Scientist: The target is a DUF4268 domain-containing protein from Flavobacteriales: MFNRNWNQNHEAFWKPALELNHNGLSNFQNNLINEVKELLNSKSINYSEKTSEHRDINDDDKKVKMITLSLNDYPESKIWIYHDMAEYDLNKIHHIYEEWGYLNPNDLKERFLNSIREILKVK

The starting design is a 90-residue minibinder: SMTYEEKRELEASIQELEEMLESGKGSVESIGEVIVIIIEQIFDYVRNEDTSDFLVEVKARARKTKNPEAIKVLAKIIIKMAKRVLHRRR

A model of the two together, with the target as the first chain:
């Protein structure tokens, strides 16, 4: 359910998450990369990592990075982690997770991780 | 992904909504109608079931609300979403 304070709380939660560290990664991005890597490692899934640099769509003066994880044993499977969003192509499912004015950074991260966990279930 | 013509139509819809908000001349009903149009333009491209559910709820509220402040909040959210869809690489 929407309320009139939603955008204020959203911006306050996202401002510190979008701050870039000395490596050019946002706090949201850095946290999510680490947790995705932990998840892949816990399931013994090998991956390669590629970093790409570009300018923020919302702030052309701000250089930002995109991290691509390609899963070695799952052809065409990739995870992309940006400074303010993430997406994957796993098991022919392409999902995009962005802040849309209703999720704080931790909620977005947890939804992304849970979605990957469900696709990568091994029993 | 969106075709060139789909992108042009979406750009025009975004511009129309932005002009309504800036001018202050858009009625709640007219702003709501453009919100619905934009949602229908982007719906197949959001690629997330939670986001699709969110858009269904926004569309319903844009049709029902008579509150000028509420419709402006929805419009700003939808403009942000539409611009992200418009500039996606994939």
């Amino acid at each position: 359910m929407f309320n009139r304070n939603w955008n204020q709380n959203h911006e306050a939660f996202w401002k510190p998450a979008l701050e870039l560290n000395h490596n050019g990664l946002s706090n949201f991005q850095n946290n999510l990369i680490n947790e995705v890597k932990e998840l892949l490692n816990s399931k013994s899934i090998n991956y390669s990592e590629k970093t790409s640099e570009h300018r923020d769509i919302n702030d052309d003066d701000k250089k930002v990075k995109m991290i691509t994880l390609s899963l070695n044993d799952y052809p065409e499977s990739k995870i992309w982690i940006y400074h303010d969003m993430a997406e994957y192509d796993l098991n022919k499912i392409h999902h995009i997770y962005e802040e849309w004015g209703y999720l704080n950074p931790n909620d977005l991260k947890e939804r992304f991780l849970n979605s990957i966990r469900e696709i990568l279930k091994v029993k | 992904s969106m075709t060139y013509e789909e992108k042009r139509e979406l750009e025009a819809s975004i511009q129309e909504l932005e002009e309504m908000l800036e001018s202050g001349k858009g009625s709640v009903e007219s702003i709501g109608e453009v919100i619905v149009i934009i949602i229908e333009q982007i719906f197949d491209y959001v690629r997330n079931e939670d986001t699709s559910d969110f858009l269904v709820e926004v569309k319903a509220r844009a049709r029902k609300t008579k509150n000028p402040e509420a419709i402006k909040v929805l419009a700003k959210i939808i403009i942000k979403m539409a611009k992200r869809v418009l500039h996606r690489r994939r």

Where do they meet?

Colleague: Binder helices 3 and 4 cover the target's Phe2, Trp6 and Trp100, while binder loops reach its strands around His94 and Ile96. All structures and binding changes here are computed, not measured.

Scientist: What comes of changing the binder's Phe54 to Leu and Arg88 to Asn?

Colleague: Predicted affinity decreases. Phe54, in helix 3, rests against target Phe2 and Tyr102, while Arg88, in the tail, touches target Ile96 and pairs with Glu98. The mutant has no reliable placement, and losing either the ring or the charge could be responsible.

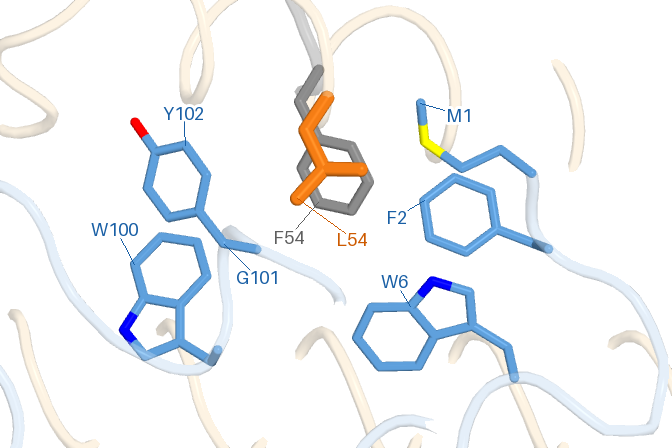
Phe54 to Leu, with the old side chain gray, the new one orange, and target residues, including Phe2 and Tyr102, blue. In every panel, a dashed line is a polar contact in that particular model; the text counts only contacts that most of the models share.

Scientist: And Asn48 to Thr with Thr51 to Ile?

Colleague: This also lowers predicted affinity. Loop residue Asn48 hydrogen-bonds to the target's Ile96 backbone, and Thr51 in helix 3 touches target Trp100. Shorter threonine might miss that bond, or isoleucine might crowd the site, but the new arrangement is uncertain.

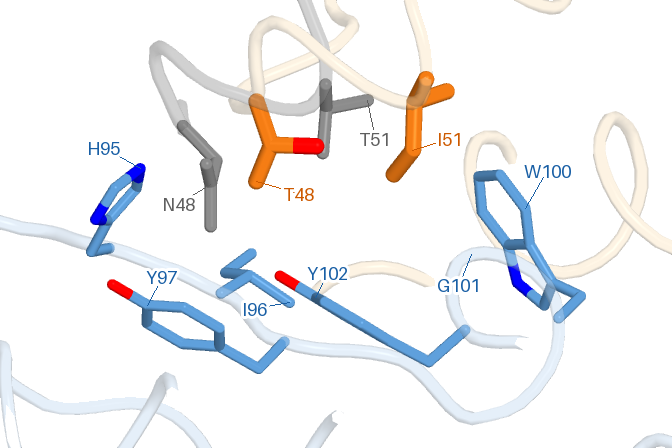
Asn48 to Thr and Thr51 to Ile, near target Ile96, Tyr97 and Trp100.

Scientist: Suppose Phe54 to Leu comes with Lys80 to Tyr?

Colleague: Predicted affinity falls, with no dependable binding geometry. Besides removing the Phe54 ring, this removes the helix 4 charge that pairs with target Glu99. Both leucine mutants carry a second mutation, so leucine's own effect is unknown.

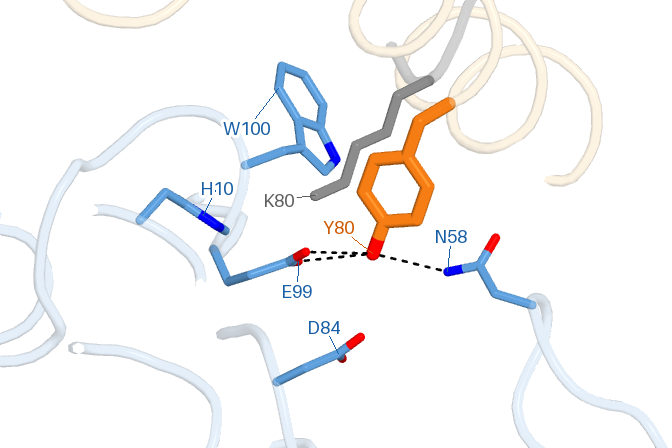
Lys80 to Tyr, near target Glu99 and Trp100.

Scientist: What about Arg90 to Leu alone?

Colleague: Predicted affinity decreases. The binder's terminal arginine lies against target Trp80, hydrogen-bonds to Tyr82 and forms a salt bridge with Glu87. Leucine can supply neither polar interaction, which may be why its complex is poorly defined.

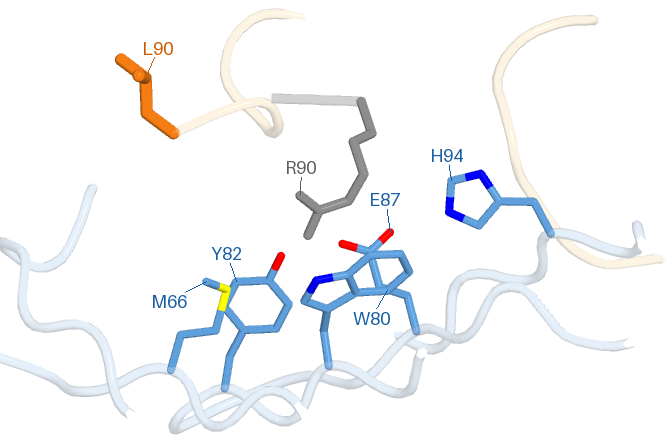
Arg90 to Leu, overlaid on the earlier pose beside target Trp80, Tyr82 and Glu87.

Scientist: How do Arg47 to Val and Arg88 to Asp fare?

Colleague: They reduce predicted affinity and leave the docking unclear. Loop residue Arg47 lies along target His94 and Ile96, where valine offers less reach. Asp88 might also repel the arginine's former partner, target Glu98.

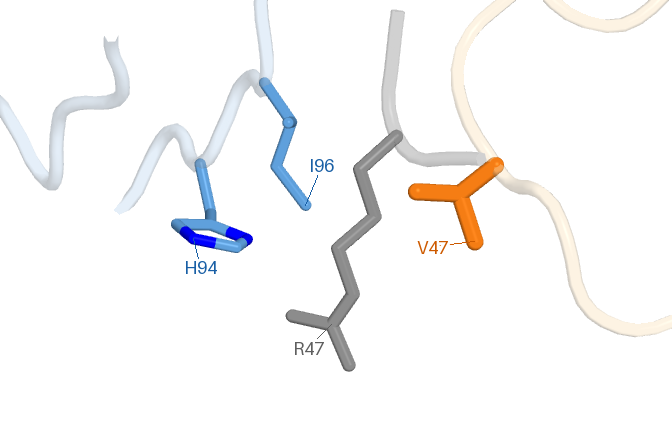
Arg47 to Val, beside target His94 and Ile96.

Scientist: What does Thr51 to Trp do?

Colleague: It decreases predicted affinity. Threonine sits against target Trp100, and the tryptophan mutant cannot be placed with confidence. Limited room would fit both this result and the earlier one with isoleucine.

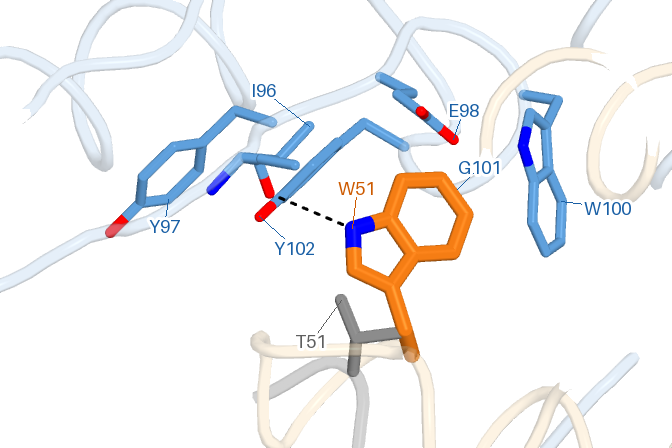
Thr51 to Trp, near target Tyr97, Trp100 and Tyr102.

Scientist: And Arg84 to Met, in helix 4?

Colleague: Predicted affinity drops. Arg84 bridges the target's Asp84 and Glu99 and leans on Glu98 and Trp100. Neutral methionine probably suits this acidic patch poorly, though no trustworthy structure shows its contacts.

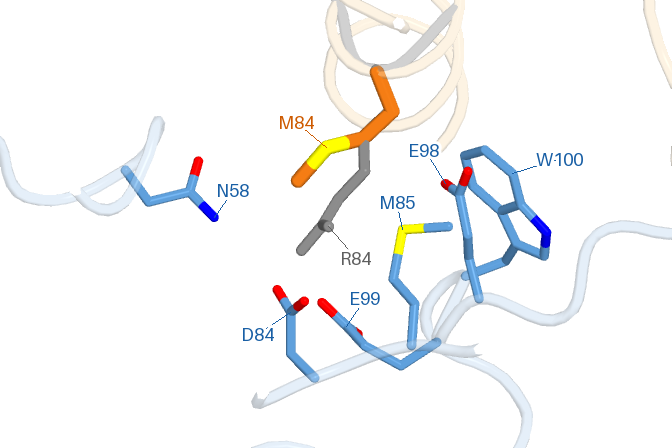
Arg84 to Met, overlaid on the earlier pose near target Asp84, Glu98 and Glu99.

Scientist: What if Phe54 to Tyr accompanies Arg84 to Met?

Colleague: Again predicted affinity decreases from the start, and the placement is doubtful. Tyrosine keeps a ring for target Phe2, but apparently cannot compensate for the missing salt bridges.

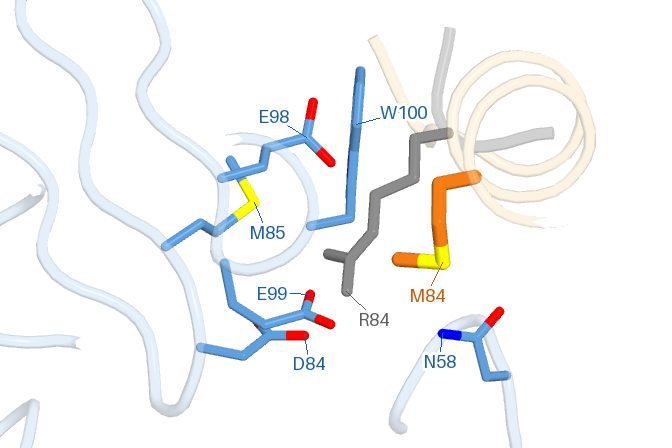
Arg84 to Met, with target Asp84, Glu99 and Trp100.

Scientist: And Phe54 to Tyr with Arg90 to Met?

Colleague: The pair lowers predicted affinity, without a credible complex. It adds a hydroxyl beside the target's aromatic patch and removes the charge facing target Glu87. Either might hurt.

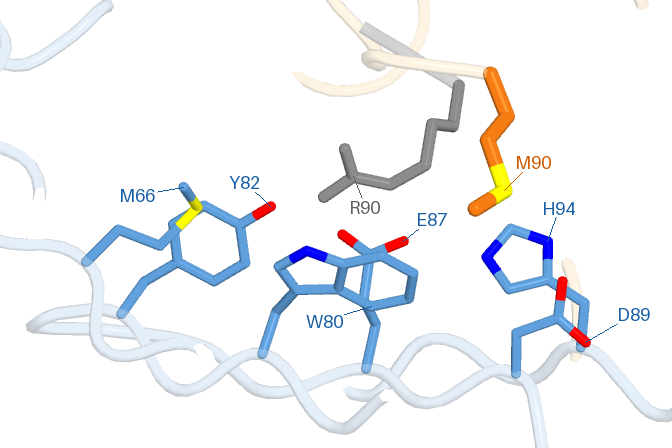
Arg90 to Met, near target Trp80, Tyr82 and Glu87.

Scientist: How about Asn48 to Gln?

Colleague: Predicted affinity decreases, so the starting design remains the incumbent. Asparagine touches target Tyr97 as well as bonding to the Ile96 backbone. Glutamine's extra carbon may misplace the amide, although its contacts are unresolved.

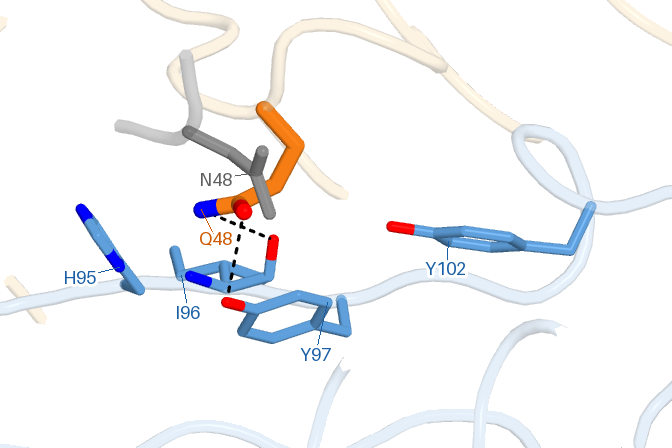
Asn48 to Gln, beside target Ile96 and Tyr97.

Scientist: What about Arg47 to Lys with Glu69 to Arg?

Colleague: Predicted affinity increases greatly, and this becomes the incumbent. Lys47 keeps the packing against target His94 and Ile96 and the backbone pairing with Ile96, but loses the His94 hydrogen bond. Binder Ile77 also leaves target Trp6. Position 69, in helix 4, has no lasting target contact before or after. These contacts don't explain the gain, and neither mutation can be credited alone.

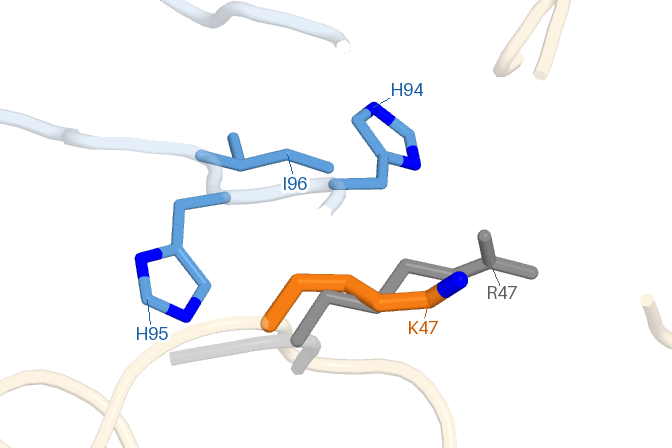
Arg47 to Lys, beside target His94, His95 and Ile96.

Scientist: From that incumbent, what do Lys47 to Glu and Phe54 to Tyr give?

Colleague: A large decrease in predicted affinity, with no convincing pose. The incumbent's Phe54 nestles among target Phe2, Trp6, Trp100 and Gly101, where a hydroxyl may be unwelcome. The charge reversal at binder position 47 is equally suspect.

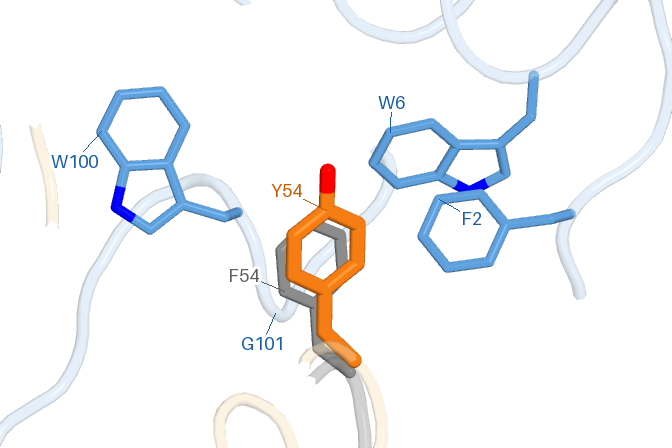
Phe54 to Tyr, overlaid on the earlier pose among target Phe2, Trp6 and Trp100.

Scientist: And Asp50 to Glu with Val58 to Thr, both in helix 3?

Colleague: Predicted affinity decreases. Glu50 preserves aspartate's links to target Tyr102 and Arg111 and adds contact with Gly101, but Thr58 loses valine's contact with target Phe2. That lost hydrophobic packing is a plausible cause, though not an isolated one.

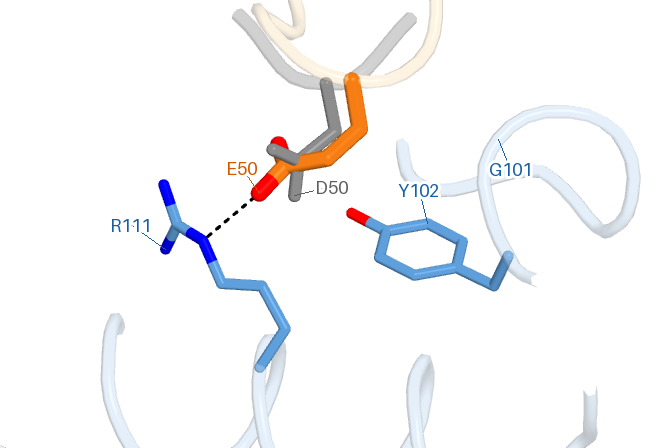
Asp50 to Glu, with target Gly101, Tyr102 and Arg111.

Scientist: What happens with Lys80 to Arg and Arg90 to His?

Colleague: Predicted affinity goes down. Arg80 trades contact with target Asn58 for a salt bridge to Glu99. The incumbent's Arg90 only grazes the target, whereas His90 hydrogen-bonds to target Trp80, Tyr82 and Glu87. The interface looks richer, so the contacts leave the decrease unexplained.

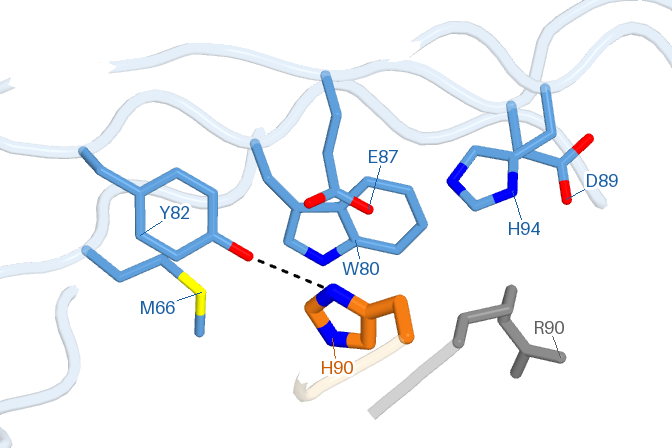
Arg90 to His, near target Trp80, Tyr82 and Glu87.

Scientist: And Arg61 to Gln, in helix 3?

Colleague: Predicted affinity decreases sharply. Arginine lies against target Phe2 and hydrogen-bonds to its backbone, while glutamine touches target Trp6 instead. Binder Ile77 also shifts from target Trp100 to Trp6, suggesting that the long arginine helps seat both helices.

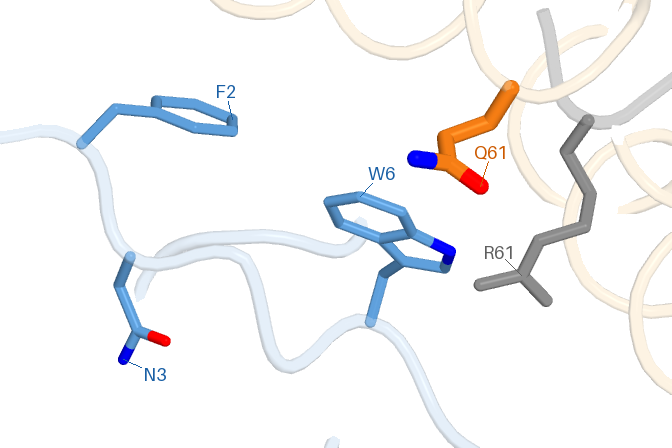
Arg61 to Gln, beside target Phe2, Asn3 and Trp6.

Scientist: How about Lys80 to Arg with Arg84 to Tyr?

Colleague: There is a large drop in predicted affinity. Arg80 again pairs with target Glu99, and Tyr84 packs broadly and hydrogen-bonds to target Asn58 and Asp84. However, Arg84's salt bridges to target Asp84, Glu98 and Glu99 vanish. As with methionine, a neutral side chain seems a poor substitute.

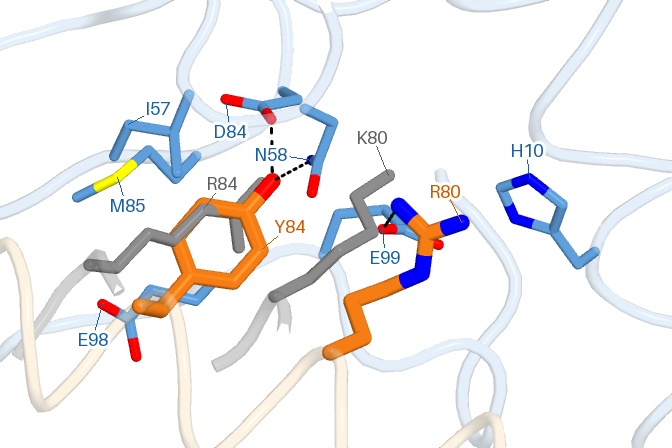
Arg84 to Tyr and Lys80 to Arg, near target Asn58, Asp84 and Glu99.

Scientist: What about Arg89 to His, in the tail?

Colleague: Predicted affinity falls steeply, and the binding geometry becomes uncertain. Arg89 merely brushes target Met66, which doesn't account for so large an effect.

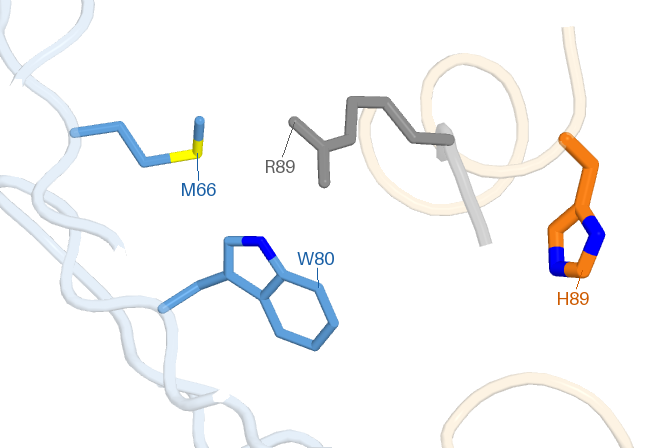
Arg89 to His, overlaid on the earlier pose near target Met66 and Trp80.

Scientist: And Lys47 to Glu with Arg61 to Glu?

Colleague: They greatly decrease predicted affinity. Glu47 still touches target His94 but loses the packing and backbone bond with Ile96, while Glu61 lets go of target Phe2. Either loss could matter, as could adding negative charge opposite a partly acidic site.

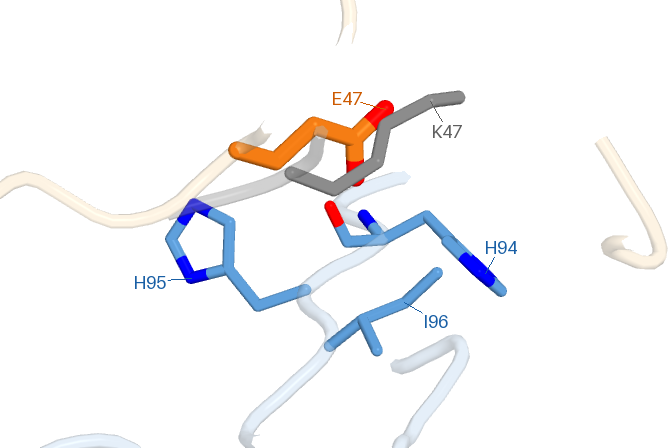
Lys47 to Glu, beside target His94 and Ile96.

Scientist: What does Val85 to Arg do, in helix 4?

Colleague: It greatly increases predicted affinity and is carried forward. Valine has no steady partner, whereas arginine reaches target Glu98 to form a salt bridge. Binder Thr51, Lys83 and Arg89 gain contacts with target Glu98, Ile57 and His54, respectively, while binder Arg88 leaves target Ile96. A better charge match with the acidic patch probably helps.

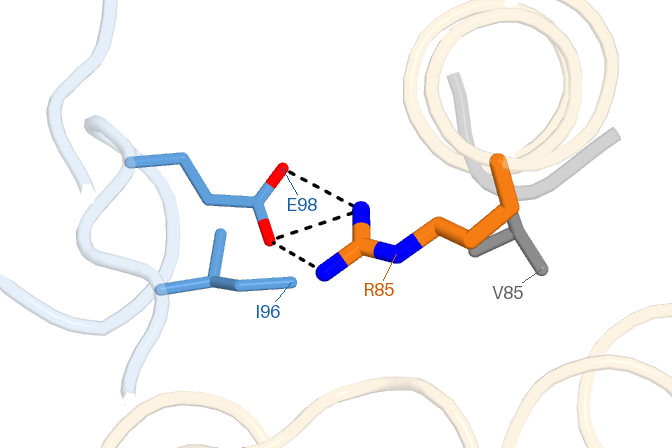
Val85 to Arg, near target Ile96 and Glu98.

Scientist: Which design is best overall?

Colleague: The one carrying Arg47 to Lys, Glu69 to Arg and Val85 to Arg, with a confidently modelled interface and predicted affinity far above the start: SMTYEEKRELEASIQELEEMLESGKGSVESIGEVIVIIIEQIFDYVKNEDTSDFLVEVKARARKTKNPRAIKVLAKIIIKMAKRRLHRRR

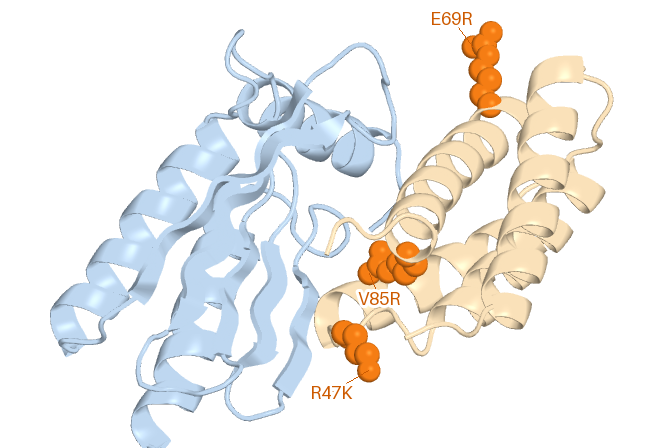
The final complex, with the target pale blue, the binder pale orange and side chains that differ from the start as orange spheres.

Scientist: So what does this target want from a binder?

Colleague: The predictions favor positive charge facing target Asp84, Glu98 and Glu99, supplied by binder Lys80, Arg84 and Arg85. They also favor hydrophobic cover for target Phe2, Trp6 and Trp100 from binder Phe54, Val58, Ile77 and Met81, with Arg61 holding the target's Phe2 backbone. Binder Lys47 and Asn48 secure the target's Ile96 strand, binder Asp50 pairs with target Arg111, and the tail keeps arginines at 89 and 90.

They argue against neutralizing binder Arg84, shortening Arg61, lengthening Asn48 or enlarging Thr51. Glutamate at 47 and replacements for Phe54 also look unfavorable, though they appear only alongside other mutations. Extra contacts alone are no assurance of higher predicted affinity.